The target is ribosomal protein L7Ae from Lachnospiraceae.

Target sequence: MQNRTISMIGIAAKAGKVVSGEFSTEKAIKEFKAYLVIVAKDASDNTKKKFKNSTDFYKVKYVELFDKDELGRCIGKEFRASIAVTDENLANAILKTID

Starting nanobody, numbered sequentially along the chain: QVQLQESGGGLVQAGGSLRLSCAASERSFFNNIMGWFRQGPGKEREFAAAISLIDGSTYYADSVKGRFTISRDNDKNTVYLQMNSLKPDDTAVYYCAAARSPYLEDFASESKVKYWGQGTQVTVSS

This is the structural model for those sequences.
């Protein structure tokens, strides 16, 4: 389950369909480029509340998954509190692995 | 897959009114724009009206401006097209459509539309 999720996020990142970091994630949401936002479970309550509200408003899927270390490593980076998947098909594929 | 279901079409006399409805299934989650296109006999499909599901702003083709009003009920995932002062030239199959874009005017381009309904016939008699 998580192995497939990690692999699919990695595929999306290699395809150039992932942005990361709070600024880039929020920008992608507000520009209607994001389809799925993943926030680390150990992100701050303020970060979680912010992205829950903006994803609901802009019609973007929201999940909390992994810790910051795991989320960063999925996309070949250091710690990341948030990422956005910017391709609808890849976002839906990732969501299917979480179900 | 997005399911868009039109209703409210029919036969009406010139000068009359009709109200079309389009209900979107929960599968249309990502779409922030909905609206209507129409295709008259022997004509290409053309844009009629669009509404943002985010802020309610509207955009109309010149041919319907002032006569047609698009509105929304986000709680029911439904948009409406109130068509007044109908003319025989308004006779067409009316298609509900949905898209995702930061620009409402992008909806006027058929190539930017992602999802289409089945269409509902509106016939305006002389």

Every structure and effect on binding described here is computed by prediction, not measured.

For the Y115I variant, the interface is predicted to bind far worse than that of the starting design, our first parent. Tyr115, in the binder's CDR3, hydrogen bonds to Glu88 on a target helix; with isoleucine there, the nanobody cannot be placed reliably. Isoleucine has no hydroxyl to offer a carboxylate and lacks the ring's reach, either of which could explain the loss.

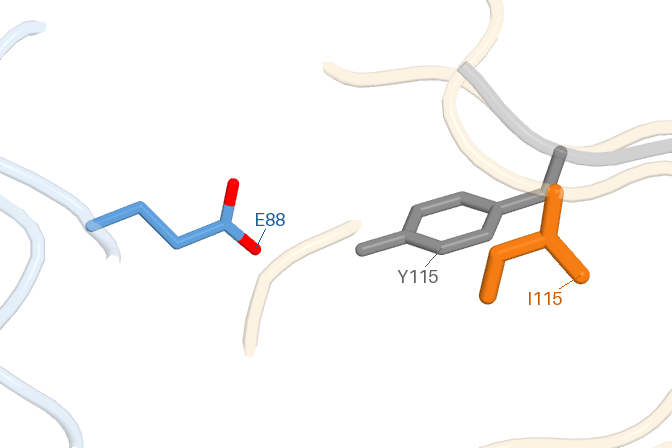
Y115I near target Glu88, with the old side chain gray, the new one orange and target residues blue. Each close-up shows one of several predicted models, with close polar atoms joined by dashes; the text follows the consensus of the predictions, so the two can differ.

F29Y/F30W: predicted binding improves over the parent. In CDR1, Tyr29 rests against target Lys59, Val60 and Lys61 as phenylalanine did, and adds a backbone hydrogen bond to Lys59. Trp30 keeps the packing on target Tyr35, Lys61 and Glu88, extends it to Asn92 and Leu95, and hydrogen bonds to the Tyr35 backbone. Binder Leu53 loses touch with target Lys59. The indole's larger surface and NH donor plausibly help, but the two mutations cannot be credited separately. This design becomes the parent.

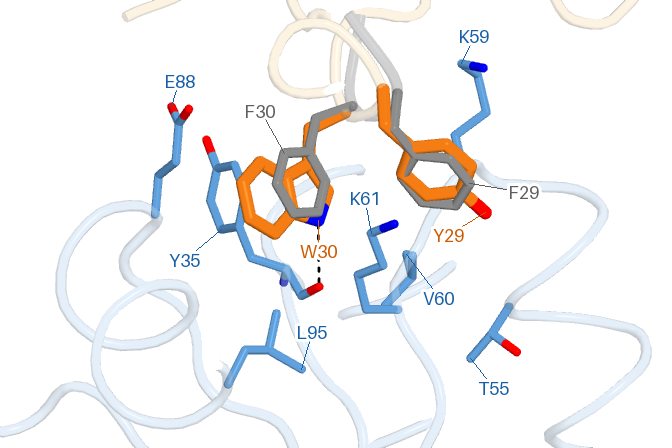
F29Y/F30W with target Tyr35, Lys59, Val60, Lys61, Glu88 and Leu95.

Relative to the parent, W30Y/N32W/R100F makes the predicted interaction much weaker, and no dependable binding mode emerges. The parent's Asn32 lies against target Phe32, while its Arg100, in CDR3, hydrogen bonds to the backbone of target Phe32, Ala34 and Tyr58 and packs on Phe32 and Tyr35. Phenylalanine cannot supply those bonds, though losing the Trp30 indole or crowding position 32 may also hurt.

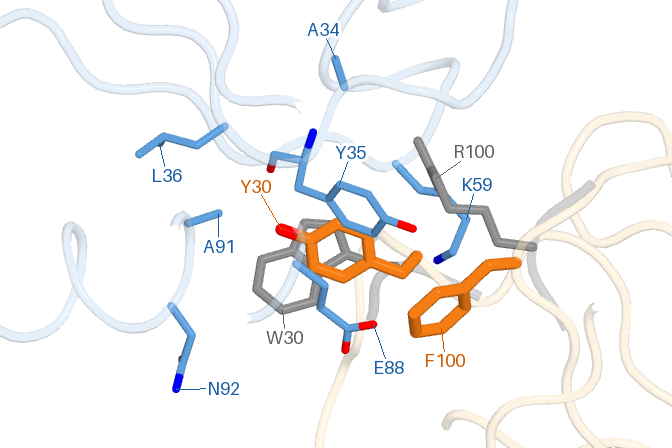
W30Y and R100F overlaid on the parent's pose, near target Ala34, Tyr35, Lys59 and Glu88.

The I54Y/R100S/S101N variant is expected to bind far worse, and its placement is uncertain. In the parent, Ile54 of CDR2 makes hydrophobic contact with target Phe32 and Phe57, and Ser101 only grazes Phe32. Serine is probably too short to reach the backbone groups that Arg100 engages, but the other mutations may share the blame.

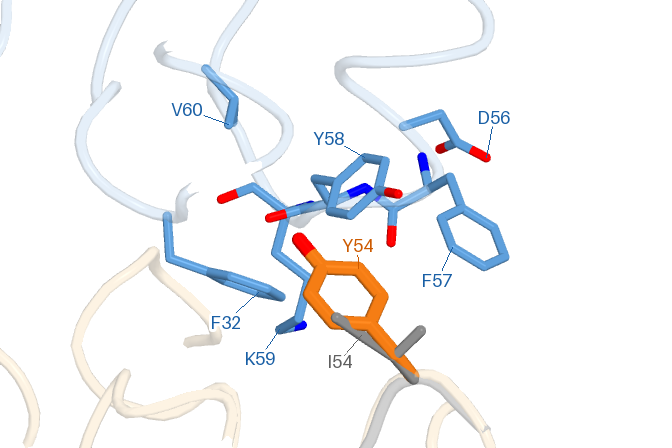
I54Y overlaid on the parent's pose, near target Phe32, Phe57, Tyr58 and Lys59.

E26D: computed binding deteriorates sharply against the parent. Glu26 in CDR1 merely brushes target Lys61, and aspartate keeps the charge on a side chain one carbon shorter. Yet the complex no longer has a clear arrangement. So faint a contact does not explain so large an effect.

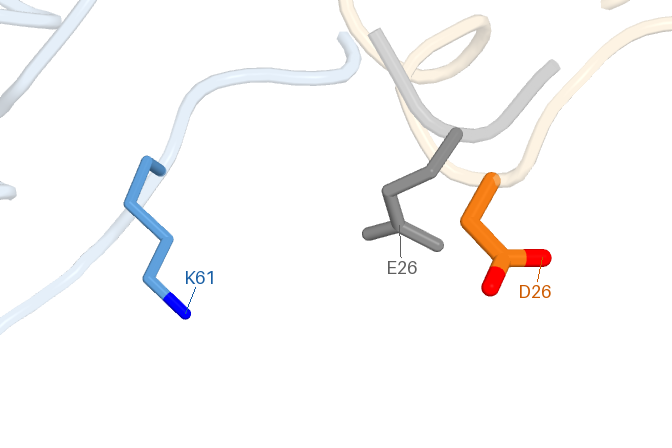
E26D beside target Lys61.

Compared with the parent, R100A/Y115S greatly weakens the modelled interaction, leaving no trustworthy pose. Alanine removes the guanidinium that bonds to the target backbone. Serine keeps a hydroxyl at binder position 115, but presumably holds it too far from target Glu88. A functional group is useful only if the side chain can deliver it.

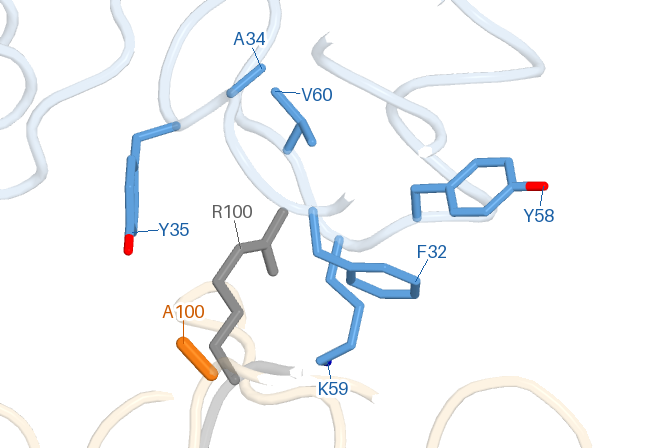
R100A overlaid on the parent's pose, near target Phe32, Ala34, Tyr35 and Tyr58.

For Y29F/N32D/Y115W, the interface is predicted to bind much worse, with the nanobody's position unresolved. Phe29 restores the starting residue, Asp32 introduces a charge where asparagine lay against target Phe32, and Trp115 replaces the hydroxyl that bonds to target Glu88. Tryptophan can donate a hydrogen bond, but with different geometry. The individual costs are unknown.

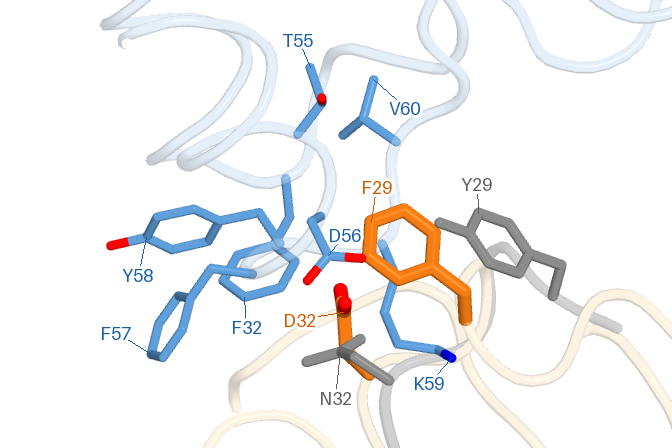
Y29F and N32D overlaid on the parent's pose, near target Phe32, Lys59 and Val60.

P102L/Y115H: predicted binding falls far below the parent's, and no convincing complex forms. The parent's Pro102 sits against target Phe32. Leucine is also nonpolar but gives up proline's restraint on the CDR3 backbone, while histidine is shorter than Tyr115 and may miss target Glu88. Either could be responsible.

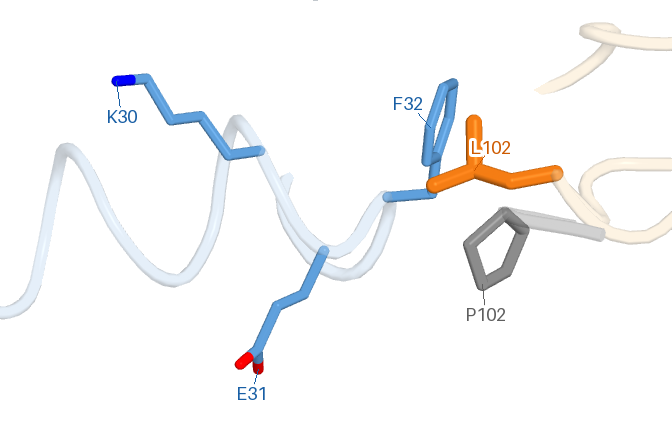
P102L overlaid on the parent's pose, near target Lys30, Glu31 and Phe32.

Relative to the parent, Y29F/W30F/N31K makes the expected interaction far weaker, without a settled pose. The first two mutations undo the earlier gain in CDR1, yet the starting design docked with both phenylalanines. That casts suspicion on Lys31, which puts a positive charge where asparagine skimmed target Lys59. Repulsion is possible, though this mutation is not tested alone.

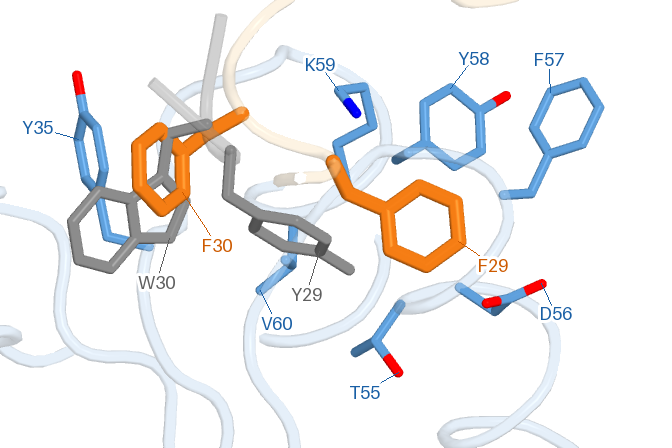
Y29F and W30F overlaid on the parent's pose, near target Tyr35, Lys59 and Val60.

The Y29M/Y115W variant is modelled to bind far worse and cannot be docked with confidence. Flexible methionine replaces the flat ring lying along target Lys59, Val60 and Lys61, and tryptophan again replaces the tyrosine bonded to target Glu88. Sharing Y115W with an earlier loss makes that mutation a suspect without clearing Met29.

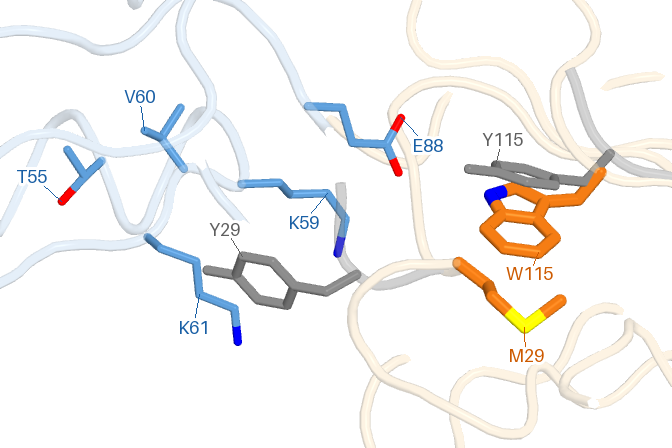
Y29M/Y115W overlaid on the parent's pose, near target Lys59, Val60, Lys61 and Glu88.

R27N/A99K/S101G: computed binding improves on the parent. Arg27 in CDR1 had a salt bridge to target Glu88 and a hydrogen bond to Asn89, whereas Asn27 only just reaches Glu88. In CDR3, position 99 has no lasting target contact before or after, and Gly101 grazes target Phe32 as serine did. These contacts do not account for the gain, but they show that the salt bridge is dispensable in this combination. All three mutations pass into the new parent.

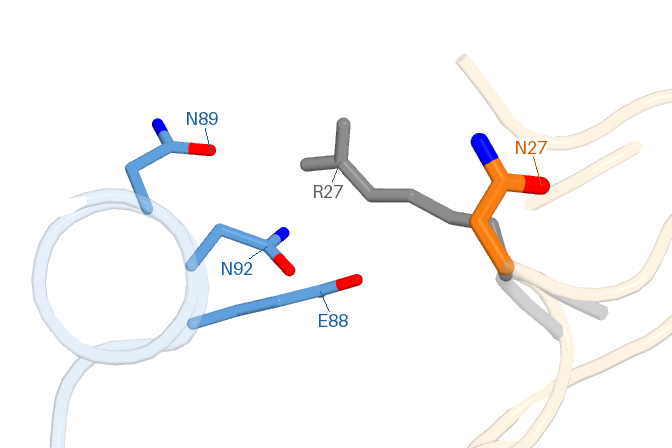
R27N with target Glu88, Asn89 and Asn92.

Against this parent, W30E/G101A/Y115L makes the predicted interaction much weaker, and the binding mode becomes indeterminate. Glutamate replaces the broad indole with a negative charge near target Glu88, probably a poor match. Leucine cannot make Tyr115's hydrogen bond to that same residue, and alanine adds a methyl where Gly101 passes target Phe32. Their effects cannot be separated.

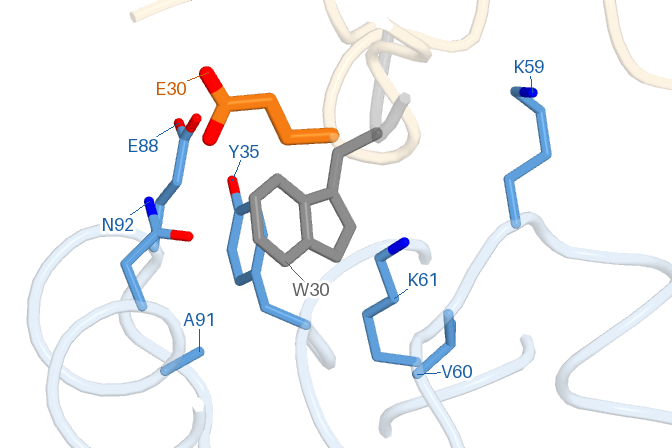
W30E overlaid on the parent's pose, near target Tyr35, Lys61, Glu88 and Asn92.

For the R100F variant, the interface is expected to bind far worse, with no reliable pose. This time the arginine is changed alone. In the current parent it hydrogen bonds to the backbone of target Phe32, Ala34, Tyr58 and Lys59. A phenyl ring might still pack against target Phe32 and Tyr35, but it offers backbone carbonyls no donor, which suggests that polar bonding is central here.

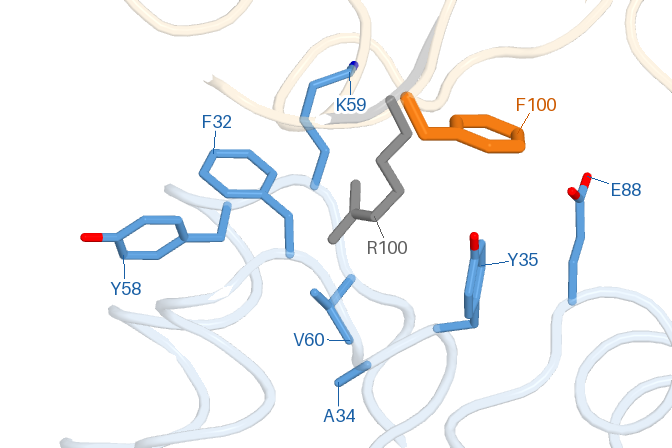
R100F overlaid on the parent's pose, near target Phe32, Ala34, Tyr35, Tyr58 and Lys59.

G101Y: predicted binding deteriorates greatly versus the parent. Gly101 lightly touches target Phe32, and the much larger tyrosine makes no sustained contact with the target at all. Bulk may disturb the loop that presents the binder's Arg100, but the contacts alone do not establish a cause.

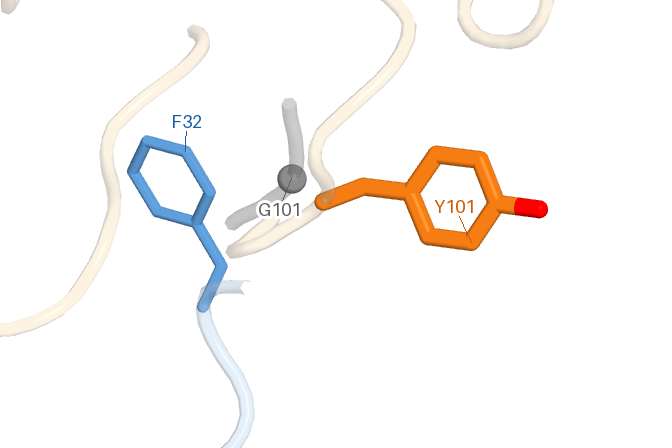
G101Y near target Phe32.

Relative to the parent, R100L makes the modelled interaction far weaker and leaves the docking in doubt. Leucine mimics part of arginine's hydrocarbon stem but has nothing to bond with the target backbone. Like R100F, it implies that hydrophobic packing cannot replace the guanidinium.

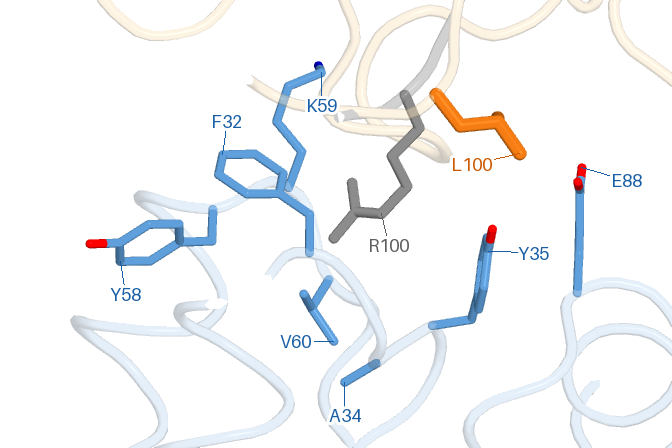
R100L overlaid on the parent's pose, near target Phe32, Ala34, Tyr35, Tyr58 and Lys59.

The Y29V/W30F/Y103S variant is computed to bind much worse. Val29 scarcely meets target Lys59, losing the backbone hydrogen bond and the packing on Val60 and Lys61. Phe30 still contacts target Tyr35 and Glu88, but loses the hydrogen bond and no longer covers Lys61, Asn92 or Leu95. Binder Ile54 also leaves target Lys59, while position 103 in CDR3 has no stable contact either way. The shrunken CDR1 surface is the likeliest cause.

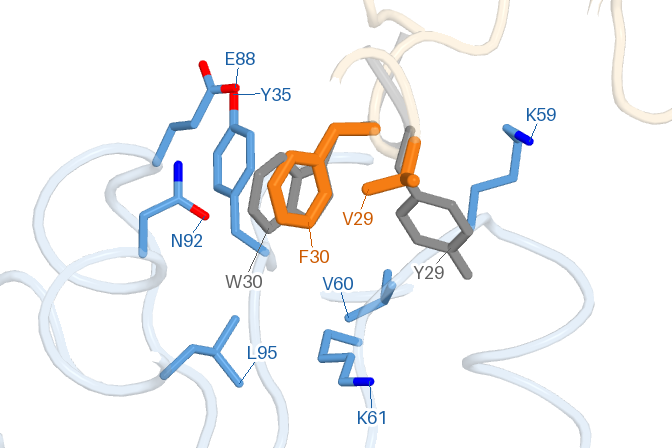
Y29V and W30F with target Tyr35, Lys59, Val60, Lys61, Glu88, Asn92 and Leu95.

N31Q: predicted binding improves over the parent. Asn31 in CDR1 only skimmed target Lys59, whereas Gln31 hydrogen bonds to target Glu88, and the binder's Asn32 gains packing against Lys59. The extra methylene probably lets the neutral amide reach the carboxylate. This mutation is kept.

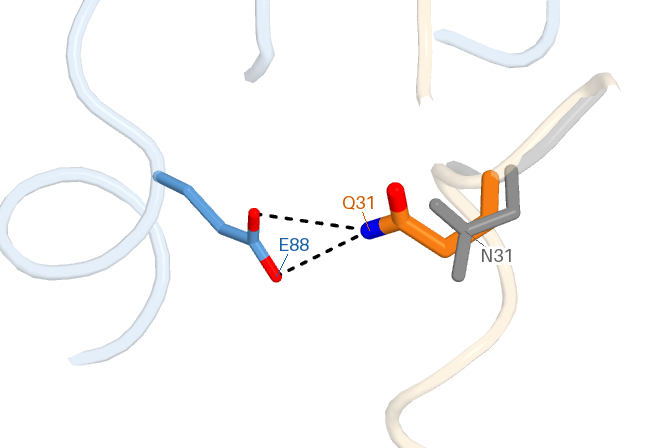
N31Q with target Glu88.

The best design overall is therefore R27N/F29Y/F30W/N31Q/A99K/S101G. It is predicted to bind far better than the starting nanobody, with a confidently modelled interface.

Final sequence: QVQLQESGGGLVQAGGSLRLSCAASENSYWQNIMGWFRQGPGKEREFAAAISLIDGSTYYADSVKGRFTISRDNDKNTVYLQMNSLKPDDTAVYYCAAKRGPYLEDFASESKVKYWGQGTQVTVSS

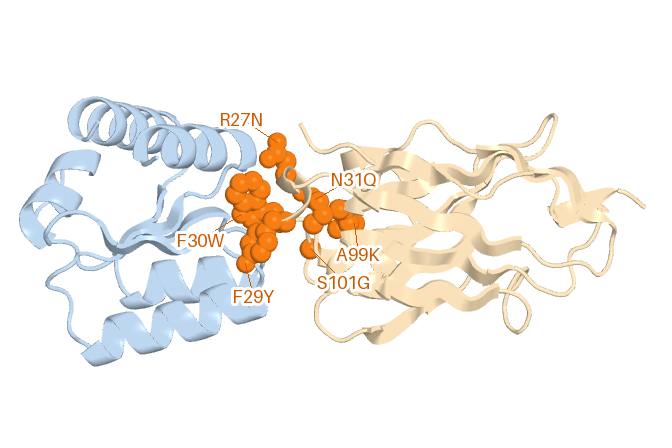
The final complex, with the target pale blue, the binder pale orange and side chains that differ from the start as orange spheres.

For this target, the predictions favor arginine at binder position 100, bonding to the backbone of target Phe32, Ala34, Tyr58 and Lys59. They favor large aromatics in CDR1: Tyr29 along the target's Lys59 to Lys61 stretch, and Trp30 reaching from Tyr35 to Leu95. Target Glu88 is best met by hydrogen bond donors with enough reach, namely Tyr115 and Gln31, joined in the final model by a salt bridge from binder Lys114. The binder's Asn32, Ile54 and Pro102 complete the packing around target Phe32, though none is tested alone.

The predictions argue against replacing Arg100 or Tyr115, since every design that does so is expected to bind far worse. They also discourage shrinking binder positions 29 and 30 together, placing a bulky residue at 101 and, for reasons the contacts leave unclear, shortening Glu26.